# Fitting a minibinder to a RimI-like acetylase

The target is a ribosomal protein S18 acetylase RimI-like enzyme from Propionibacteriales. Every structure and outcome here is computed, and none has been measured.

Target sequence: MIIRPVRESDIESLHQNRLCGLTIDETTTLVMSAIDEEHGRDSRFLVAAEKDGGVVGMTTVKRLEHRLCRHRAELGGLVILPVARGTGLARRIVDAAGSHASDWGCSILEVSCRGGTHAEKAYIGLGFQVWGQLPGGYHDHDGLVFDEVRLWTSLPTKTP

Starting binder, 94 residues: GLEEILKEFEAEVYKKVYDFDGEGNDPTEYILDVIIYLLRKKANLSEEEVRKLVEYLMTLNEEELKKILYRMAEAVEKNPEKLTYEQVVKVFSQ

The two are predicted to dock like this:
């Protein structure tokens, strides 16, 4: 198992495993855009790839663009296939994303999720702390309403 | 019982970061993750055996997963030692 930036060759696996929940064309656009952004922006699309299999996990990490927020990065799209769950992979993926953010000069890693869910508890277990809650911030297609919960953790900073 | 198993599962998530779908707000996904926890912690299974069982679970709806969860919880309670693969397959069968 290796955690690395996405490659064009990962498109088929990402689509077939439904990690993104997108069509093949949409997956292609997402991956190619992410690769392009790696050269021009502080942004990474990370995958967890098995030696002899496909991709079993993914996340994104992006540095905030606002000139006063360049010390902040946001984690997004963390997905792990059920077959890879319970192995400690989430911590490894988040640690890798945090390492990229630290290399960019970020001291804060943020994430958002639906409140009152398994995901919220999992992020707290990863060491994130809640800093904000927007009542009713998410409406799903089944008519369920969730709060938007925002969480953060500190990243190691380099000594000046 | 099941209540105790759920408490153990949630404690593991807080302390060891149980792997999850980061968009996991679906009750079906929660039930699936509890079953995966039991397979990895309360049974003696190879990674190949875990993968086969999880692939089967991914074909099931919420009601079918609930039934397996209750049967797994009962089997774990009755057995002081970890379940074998054969015992788990029996639990998954009606």
């Amino acid at each position: 198992m290796i955690i690395r930036p996405v490659r064009e060759s990962d498109i088929e696996s990402l689509h077939q495993n439904r990690l993104c929940g997108l069509t093949i064309d949409e997956t292609t656009t997402l991956v190619m855009s992410a690769i392009d952004e790696e050269h021009g922006r502080d942004s990474r699309f990370l995958v967890a790839a098995e030696k002899d299999g496909g991709v079993v996990g993914m996340t994104t990490v992006k540095r905030l663009e606002h000139r006063l927020c360049r010390h902040r990065a946001e984690l997004g799209g963390l997905v792990i296939l059920p077959v890879a769950r319970g192995t400690g992979l989430a911590r490894r993926i988040v640690d890798a994303a945090g390492s990229h953010a630290s290399d960019w000069g970020c001291s804060i890693l943020e994430v958002s999720c639906r409140g009152g869910t398994h995901a919220e508890k999992a992020y707290i277990g990863l060491g994130f702390q809640v800093w904000g809650q927007l009542p009713g911030g998410y409406h799903d297609h089944d008519g369920l309403v969730f709060d938007e919960v925002r969480l953060w953790t500190s990243l190691p900073t380099k000594t000046p | 019982g099941l209540e105790e198993i759920l408490k153990e599962f949630e404690a593991e998530v807080y302390k060891k970061v149980y792997d999850f779908d980061g968009e996991g707000n679906d009750p079906t996904e929660y039930i699936l993750d509890v079953i995966i926890y039991l397979l990895r912690k309360k049974a003696n299974l190879s990674e190949e055996e875990v993968r086969k069982l999880v692939e089967y679970l991914m074909t099931l709806n919420e009601e079918e997963l609930k039934k397996i969860l209750y049967r797994m919880a009962e089997a774990v309670e009755k057995n002081p030692e970890k379940l074998t693969y054969e015992q788990v397959v029996k639990v998954f069968s009606q």

The binder sets a loop into the target's surface. There its Asp19 hydrogen-bonds to the backbone of target Gly86 through Ala90, while its Phe20 lies among target Leu78, Ala90, His118, Ala119, Ala122 and Tyr123. Binder helix 1 runs along target His118, Lys121 and Ala122, and helices 2 and 3 cover target Pro82, Val83 and Arg85.

Each step makes replacements in the binder and is compared with the baseline, the best design so far.

## 1. Positions 36 and 40

In helix 2, Ile36 rests on target Pro82 and Arg85, and Arg40 hydrogen-bonds to the backbone of target Val83 and Arg85. What would you expect from leucine in place of Ile36 and tyrosine in place of Arg40?

Prediction: Expect much weaker binding. No reliable pose emerges. Tyrosine probably cannot reproduce arginine's multiple hydrogen bonds, though leucine may share the blame.

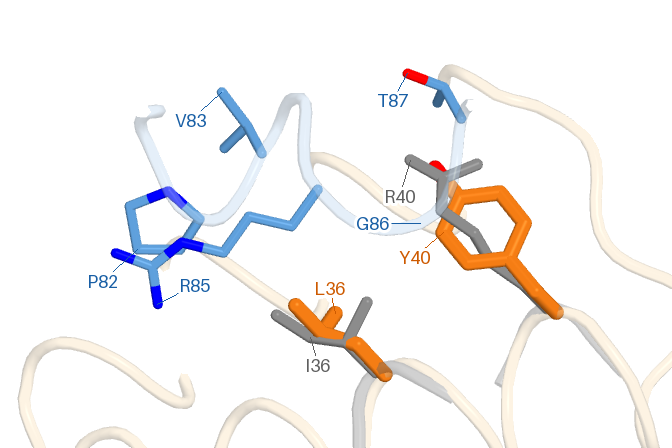
Tyr40 and Leu36 overlaid on the earlier pose near target Pro82 and Arg85, with old side chains gray, new ones orange and target residues blue. Only one of the repeated predictions is pictured each time, with dashes for its possible hydrogen bonds; a bond that most other predictions lack is treated as absent in the text.

## 2. Positions 15, 19, 22 and 55

Besides Asp19's network, the loop has a backbone hydrogen bond from Gly22 to target Leu78. Lys15 has no steady partner, and Glu55 grazes target Val83. How is recognition affected by histidine in place of Lys15, glutamate in place of Asp19, aspartate in place of Gly22 and proline in place of Glu55?

Prediction: Recognition suffers badly. The binder's position becomes uncertain. Glutamate may overshoot the backbone groups that aspartate reaches, and proline may disrupt helix 3.

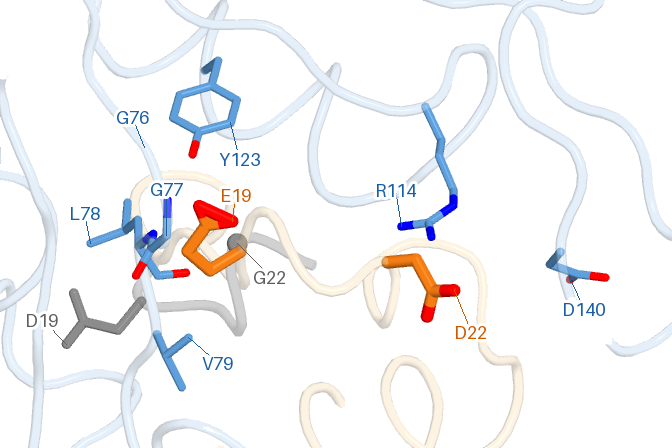
Glu19 and Asp22 overlaid on the earlier pose, with target Leu78, Arg114 and Tyr123.

## 3. Positions 9, 33 and 36

Phe9 touches target His118, Asp33 bonds to both His118 and Arg85, and Ile36 covers Pro82 and Arg85. How does binding shift with valine in place of Phe9, leucine in place of Asp33 and lysine in place of Ile36?

Prediction: It shifts far downward. No dependable pose remains. Removing an acid and adding a base beside target Arg85 plausibly turns attraction into repulsion.

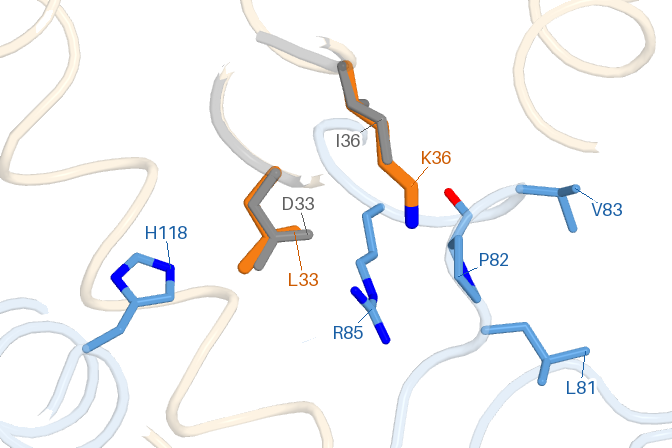
Lys36 and Leu33 overlaid on the earlier pose near target Pro82, Arg85 and His118.

## 4. Positions 18, 19 and 20

Tyr18 lies on target Gly86, next to the hydrogen-bonded Asp19 and the pocketed Phe20. Do leucine in place of Tyr18, glutamate in place of Asp19 and arginine in place of Phe20 weaken or strengthen binding?

Prediction: They weaken it greatly. The complex has no trustworthy arrangement. Arginine brings charge to a largely nonpolar pocket, and glutamate is again a suspect.

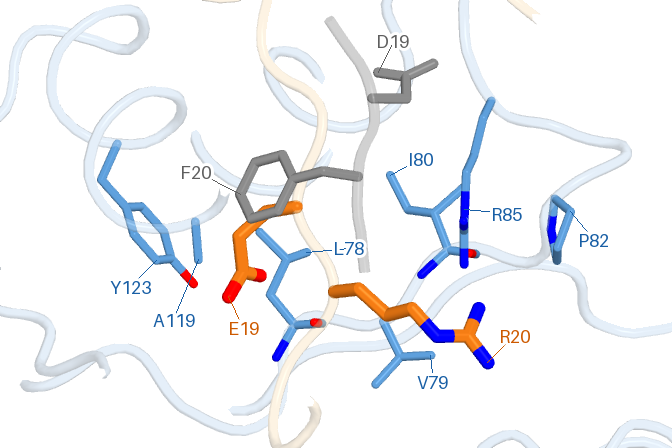
Glu19 and Arg20 overlaid on the earlier pose near target Leu78, Ile80 and Tyr123.

## 5. Positions 16 and 17

In the loop, Lys16 brushes target Arg91 and Val17 rests against it. Do glycine in place of Lys16 and isoleucine in place of Val17 improve recognition?

Prediction: Yes, by a large margin, and both enter the baseline. Gly16 only skims target Arg91, Gly125 and Leu126, and Ile17 has no steady contact. Elsewhere, binder Asp21 gains a salt bridge to target Arg85 and Asn25 meets target Thr117. Glycine may let the loop settle differently while removing a positive charge near Arg91.

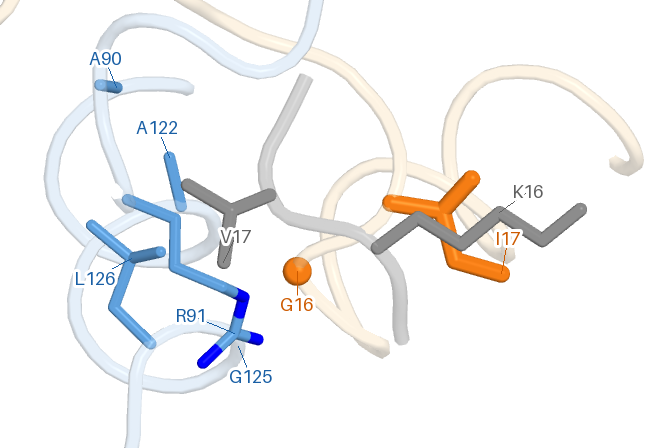
Gly16 and Ile17 with target Arg91, Gly125 and Leu126.

## 6. Positions 15, 19, 25 and 40

Lys15 now skims target Arg91 and Gly125, Asn25 touches Thr117, and Asp19 and Arg40 hold the target's backbone. What would you expect from tyrosine in place of both Lys15 and Asp19, glutamine in place of Asn25 and tryptophan in place of Arg40?

Prediction: Expect far weaker binding. The binder cannot be placed reliably, probably because bulky rings displace two hydrogen-bonding anchors at once.

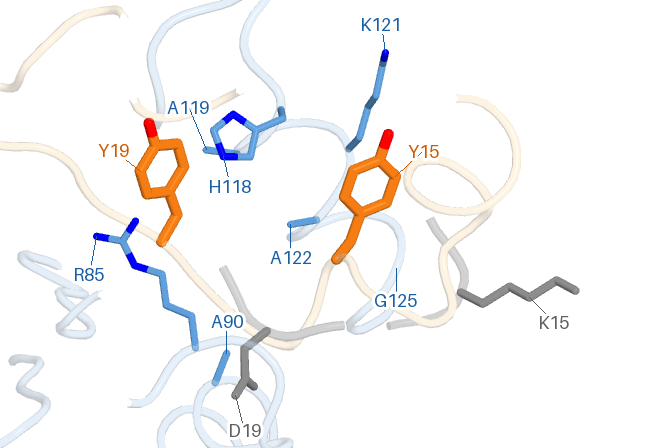
Tyr19 and Tyr15 overlaid on the earlier pose, with target Arg85, Ala90 and Gly125.

## 7. Positions 14, 21 and 87

Tyr14 leans on target Ile124, Asp21 pairs with target Arg85, and Gln87 in binder helix 5 has no steady contact. What happens to recognition with alanine in place of Tyr14, phenylalanine in place of Asp21 and glutamate in place of Gln87?

Prediction: Recognition improves, and all three are kept. Phe21 nestles among target Leu78, Ile80, Ala90, Ala122, Tyr123 and Leu126, much the pocket Phe20 first occupied. Ala14 makes only faint contacts and Glu87 no steady ones. Burying the ring likely outweighs the lost salt bridge, although its effect is not isolated.

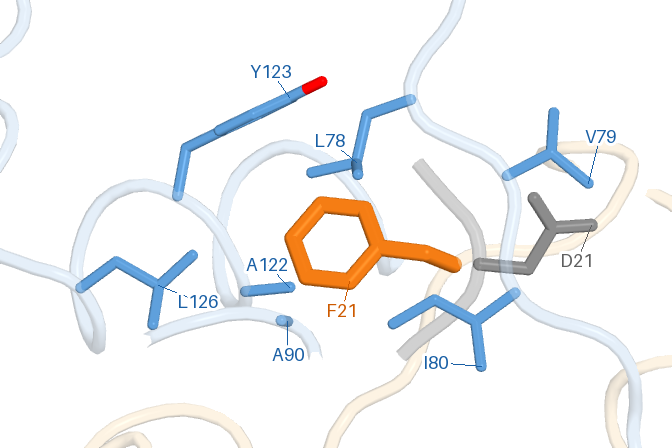
Phe21 among target Leu78, Ile80, Ala90, Ala122, Tyr123 and Leu126.

## 8. Positions 21, 24, 25 and 33

Phe21 fills the pocket, Gly24 grazes target Arg114 and Thr117, Asn25 touches Phe146, and Asp33 pairs with Arg85. Which way does binding shift with leucine in place of Phe21, glutamine in place of Gly24, arginine in place of Asn25 and histidine in place of Asp33?

Prediction: Sharply downward. Leu21 misses target Ile80 and Leu126, suggesting an underfilled pocket. Arg25 gains salt bridges to target Asp140 and Asp142 but approaches the like-charged Arg114. His33 holds Arg85 by a hydrogen bond instead of a salt bridge.

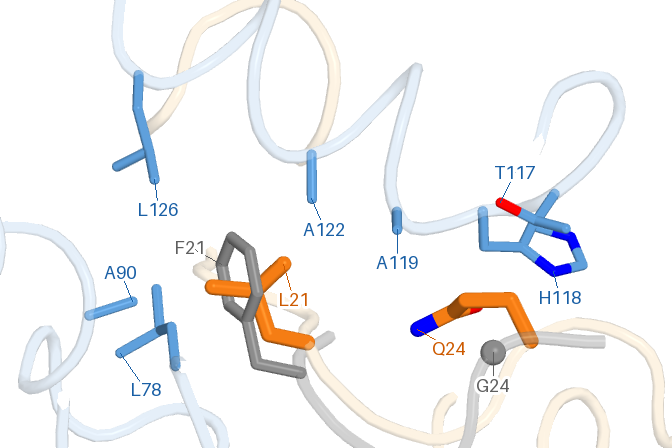
Leu21 and Gln24 with target Leu78, Ala90, Thr117 and His118.

## 9. Positions 21, 36 and 40

Phe21 sits in the pocket, Ile36 on target Pro82, and Arg40 against the target's backbone. Is binding weakened or strengthened by serine in place of Phe21, leucine in place of Ile36 and valine in place of Arg40?

Prediction: It is greatly weakened. No convincing pose is found. Serine is presumably too small and polar for the pocket, and valine's side chain cannot hydrogen-bond.

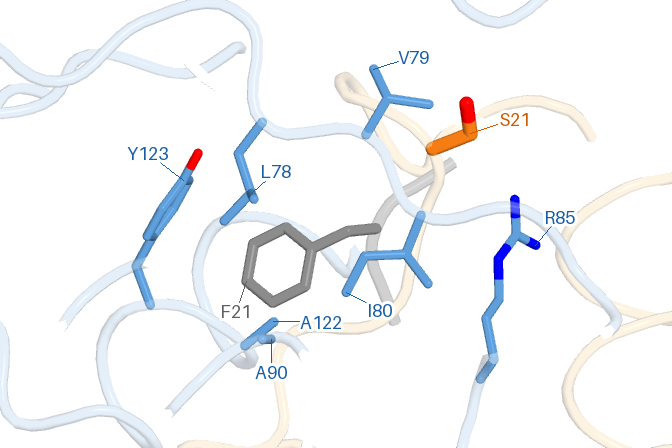
Ser21 overlaid on the earlier pose near target Leu78, Ile80 and Tyr123.

## 10. Positions 13, 21, 29 and 30

Val13 touches target Lys121 and Ala122, Phe21 is pocketed, Glu29 pairs with target Arg85, and Tyr30 covers His118. Does recognition improve with tyrosine in place of Val13, aspartate in place of Phe21, tryptophan in place of Glu29 and glutamate in place of Tyr30?

Prediction: No, it worsens. Asp21 hardly engages the target, and Trp29 trades a salt bridge for packing on target Pro82 and Arg85. Tyr13 and Glu30 both touch target His118. The added rings may partly offset the loss of Phe21.

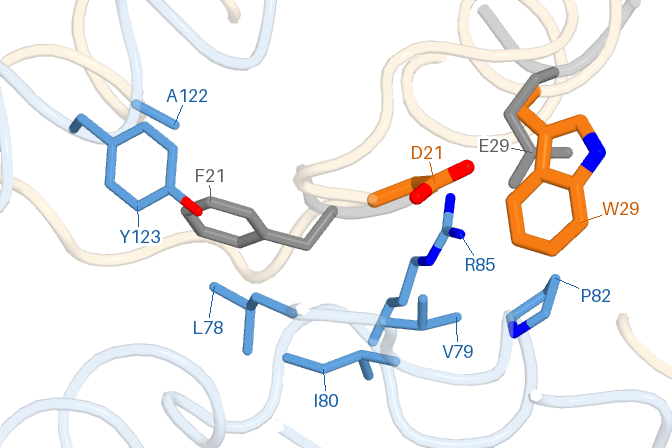
Asp21 and Trp29 with target Leu78, Pro82 and Arg85.

## 11. Positions 13 and 22

Val13 lies against target Lys121 and Ala122, while Gly22 now just brushes Arg85. What would you expect from glutamine in place of Val13 and glutamate in place of Gly22?

Prediction: Expect much weaker binding. Gln13 touches only target His118, and Glu22 scarcely reaches Arg114. Binder Glu10 and Phe20 lose their contacts with His118. Poorer nonpolar packing or a stiffer loop could be responsible.

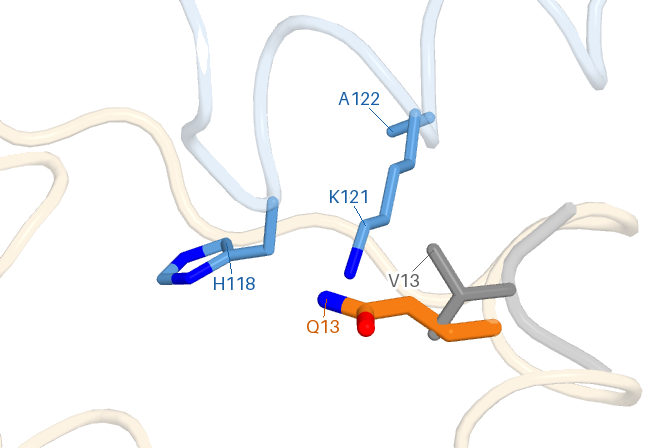
Gln13 beside target His118, Lys121 and Ala122.

## 12. Positions 40 and 58

Arg40 bonds to the backbone of target Val83 and Arg85, and Met58 in helix 3 covers Pro82. How does recognition respond to tyrosine in place of Arg40 and glutamate in place of Met58?

Prediction: Recognition suffers. Tyr40 still touches target Gly86 but loses the hydrogen bonds, a likely cost. Glu58 stays on Pro82, whose nonpolar ring offers its charge no partner.

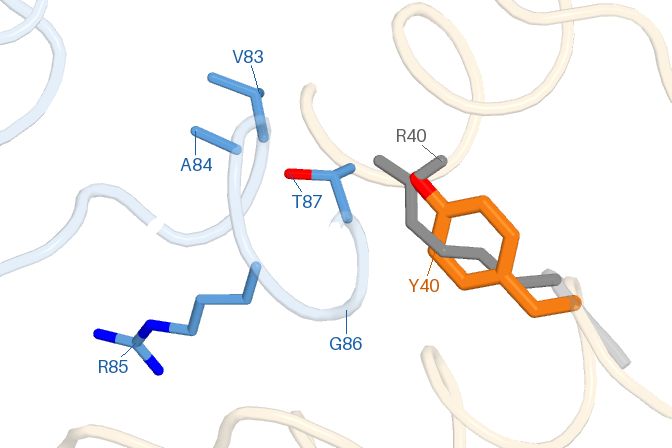
Tyr40 beside target Val83, Arg85 and Gly86.

## 13. Positions 15 and 33

Lys15 lightly touches target Arg91 and Gly125, and Asp33 forms a salt bridge with Arg85. How does binding shift, if at all, with tyrosine in place of Lys15 and glutamate in place of Asp33?

Prediction: It shifts downward. Glu33 keeps the salt bridge and Tyr15 skims target Gly125. Binder Tyr18 leaves target Arg85 while Gly16 gains a hydrogen bond to Arg91. These contacts do not clearly explain the decline.

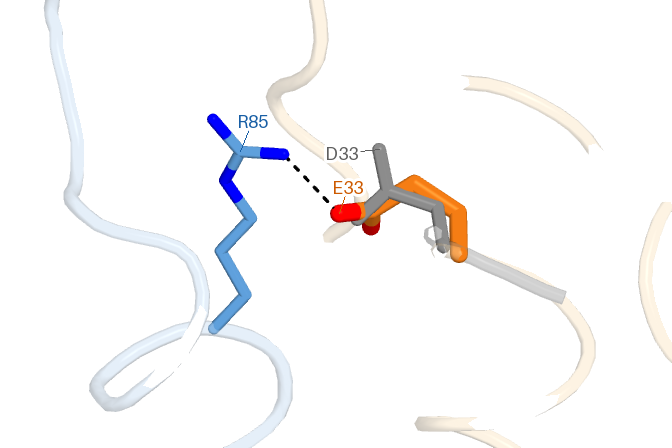
Glu33 beside target Arg85.

## 14. Positions 21, 25, 54 and 58

Phe21 occupies the pocket, Asn25 touches target Phe146, Val54 covers Pro82 and Val83, and Met58 covers Pro82. Do leucine in place of Phe21, aspartate in place of Asn25, alanine in place of Val54 and phenylalanine in place of Met58 weaken or strengthen binding?

Prediction: They weaken it severely. Leu21 reaches only target Leu78, Ala122 and Tyr123, and Ala54 loses Pro82. Asp25 moves to target Thr117 and Phe58 adds target Arg18, apparently without making up for the thinner packing.

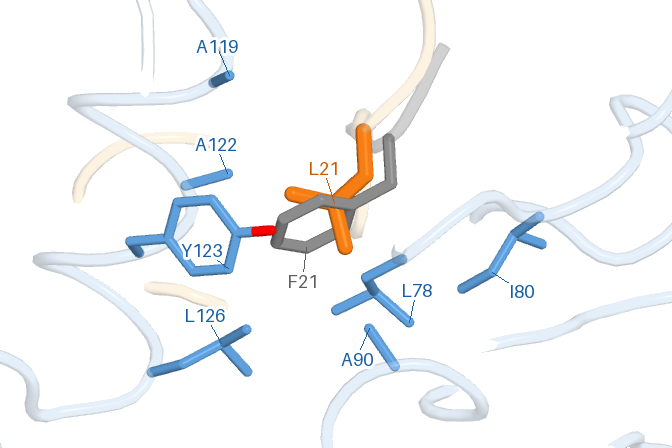
Leu21 with target Leu78, Ala122 and Tyr123.

## 15. Positions 24 and 30

Gly24 sits close to target Arg114 and Thr117, and Tyr30 lies on His118. Does arginine in place of both Gly24 and Tyr30 improve recognition?

Prediction: No, recognition worsens. Arg24 finds no steady partner, while Arg30 still touches target His118. Extra positive charge may be unwelcome on a face carrying target Arg85 and Arg114.

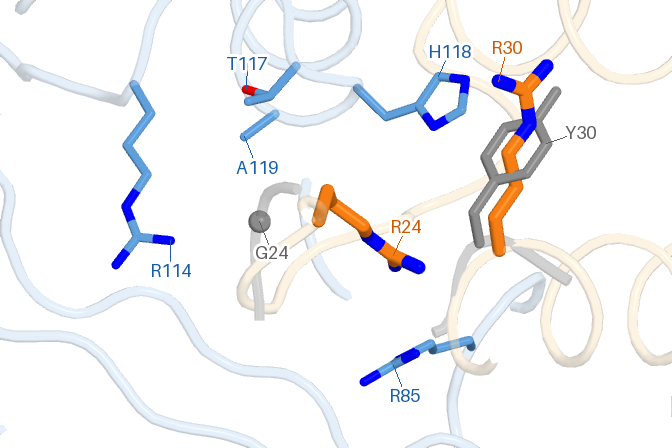
Arg24 and Arg30 with target Arg85, Arg114 and His118.

## 16. Positions 13, 33, 55 and 58

Val13 touches target Lys121 and Ala122, Asp33 pairs with Arg85, Glu55 grazes Val83, and Met58 covers Pro82. What would you expect from isoleucine in place of Val13, asparagine in place of Asp33, leucine in place of Glu55 and valine in place of Met58?

Prediction: Expect stronger binding, and all four join the baseline. Ile13 extends its contacts to target His118, Leu55 settles on Val83, and Val58 keeps Pro82. Asn33 hydrogen-bonds to target Arg85, and the backbone of Gly16 to Arg91. Closer nonpolar packing is a plausible reason, but no single replacement can be credited.

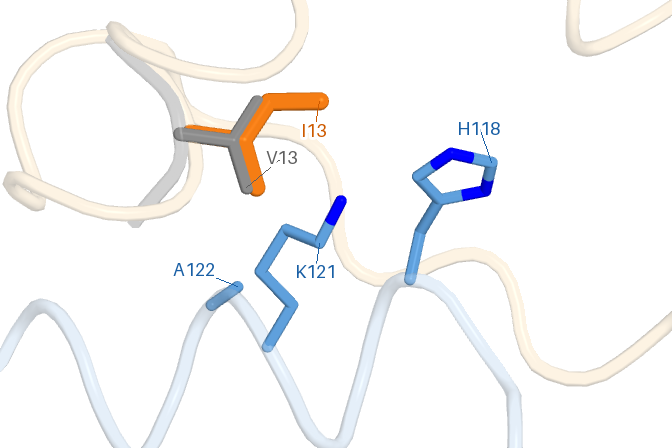
Ile13 with target His118, Lys121 and Ala122.

## 17. Positions 13 and 16

Ile13 spans target His118, Lys121 and Ala122, and Gly16 bonds to Arg91. What do phenylalanine in place of Ile13 and alanine in place of Gly16 do to recognition?

Prediction: Recognition suffers greatly. Neither new residue holds a steady contact, and Phe21 loses target Ala90. The ring may be too bulky, or the loop may need a backbone shape that favors glycine.

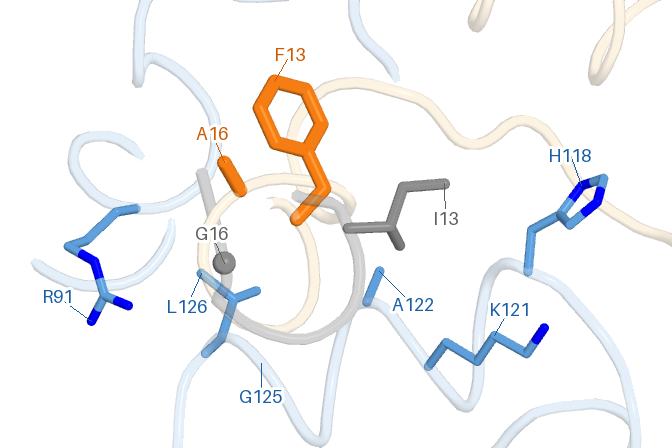
Phe13 and Ala16 with target Arg91, His118 and Ala122.

## 18. Positions 16 and 47

Gly16 bonds to target Arg91, while Glu47 in helix 3 has no steady contact. How does binding shift with histidine in place of Gly16 and glutamine in place of Glu47?

Prediction: It shifts far downward. Neither new residue engages the target steadily. The Arg91 bond disappears, as does Asp19's bond to target Gly86. With position 47 out of contact, losing glycine is the likelier cause.

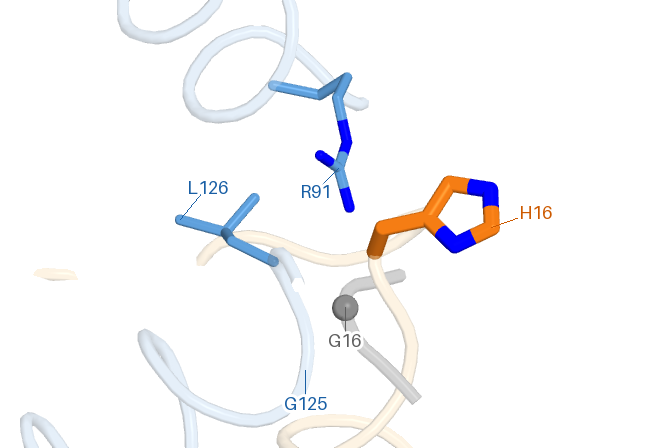
His16 near target Arg91, Gly125 and Leu126.

## The resulting design

The best design comes from step 16 and also carries the replacements of steps 5 and 7. Its interface is modelled with confidence, and its predicted binding is far better than the starting binder's.

Final sequence: GLEEILKEFEAEIAKGIYDFFGEGNDPTEYILNVIIYLLRKKANLSEEEVRKLVLYLVTLNEEELKKILYRMAEAVEKNPEKLTYEEVVKVFSQ

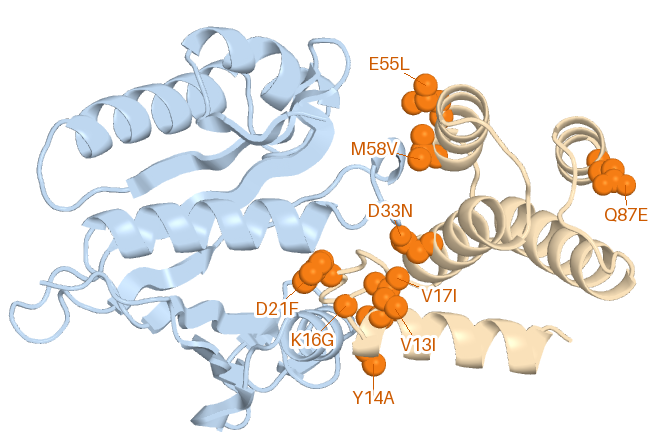
The final complex, with the target pale blue, the binder pale orange and side chains that differ from the start as orange spheres.

## What this target wants

The predictions favor a binder loop with Asp19 against the backbone of target Gly86 through Leu89, and Phe21 in the pocket around target Leu78, Ala90, Ala122, Tyr123 and Leu126. Glycine at 16 appears to help that loop fit. In the final model, Gly22 also bonds to the backbone of target His118 and Ala119, and Glu23 pairs with target Arg114.

Around the loop, they favor a branched aliphatic side chain at 13, Glu10 opposite target Lys121, Glu29 and Asn33 facing target Arg85, and Arg40 bonding to the target's backbone. Binder positions 32, 36, 54, 55 and 58 suit nonpolar residues over target Pro82 and Val83.

They disfavor replacing Asp19, Arg40 or Gly16, smaller or polar residues at 21, aromatic or polar ones at 13, and added positive charge near target Arg85 and Arg114. Because every step combines replacements, each of these preferences is an inference.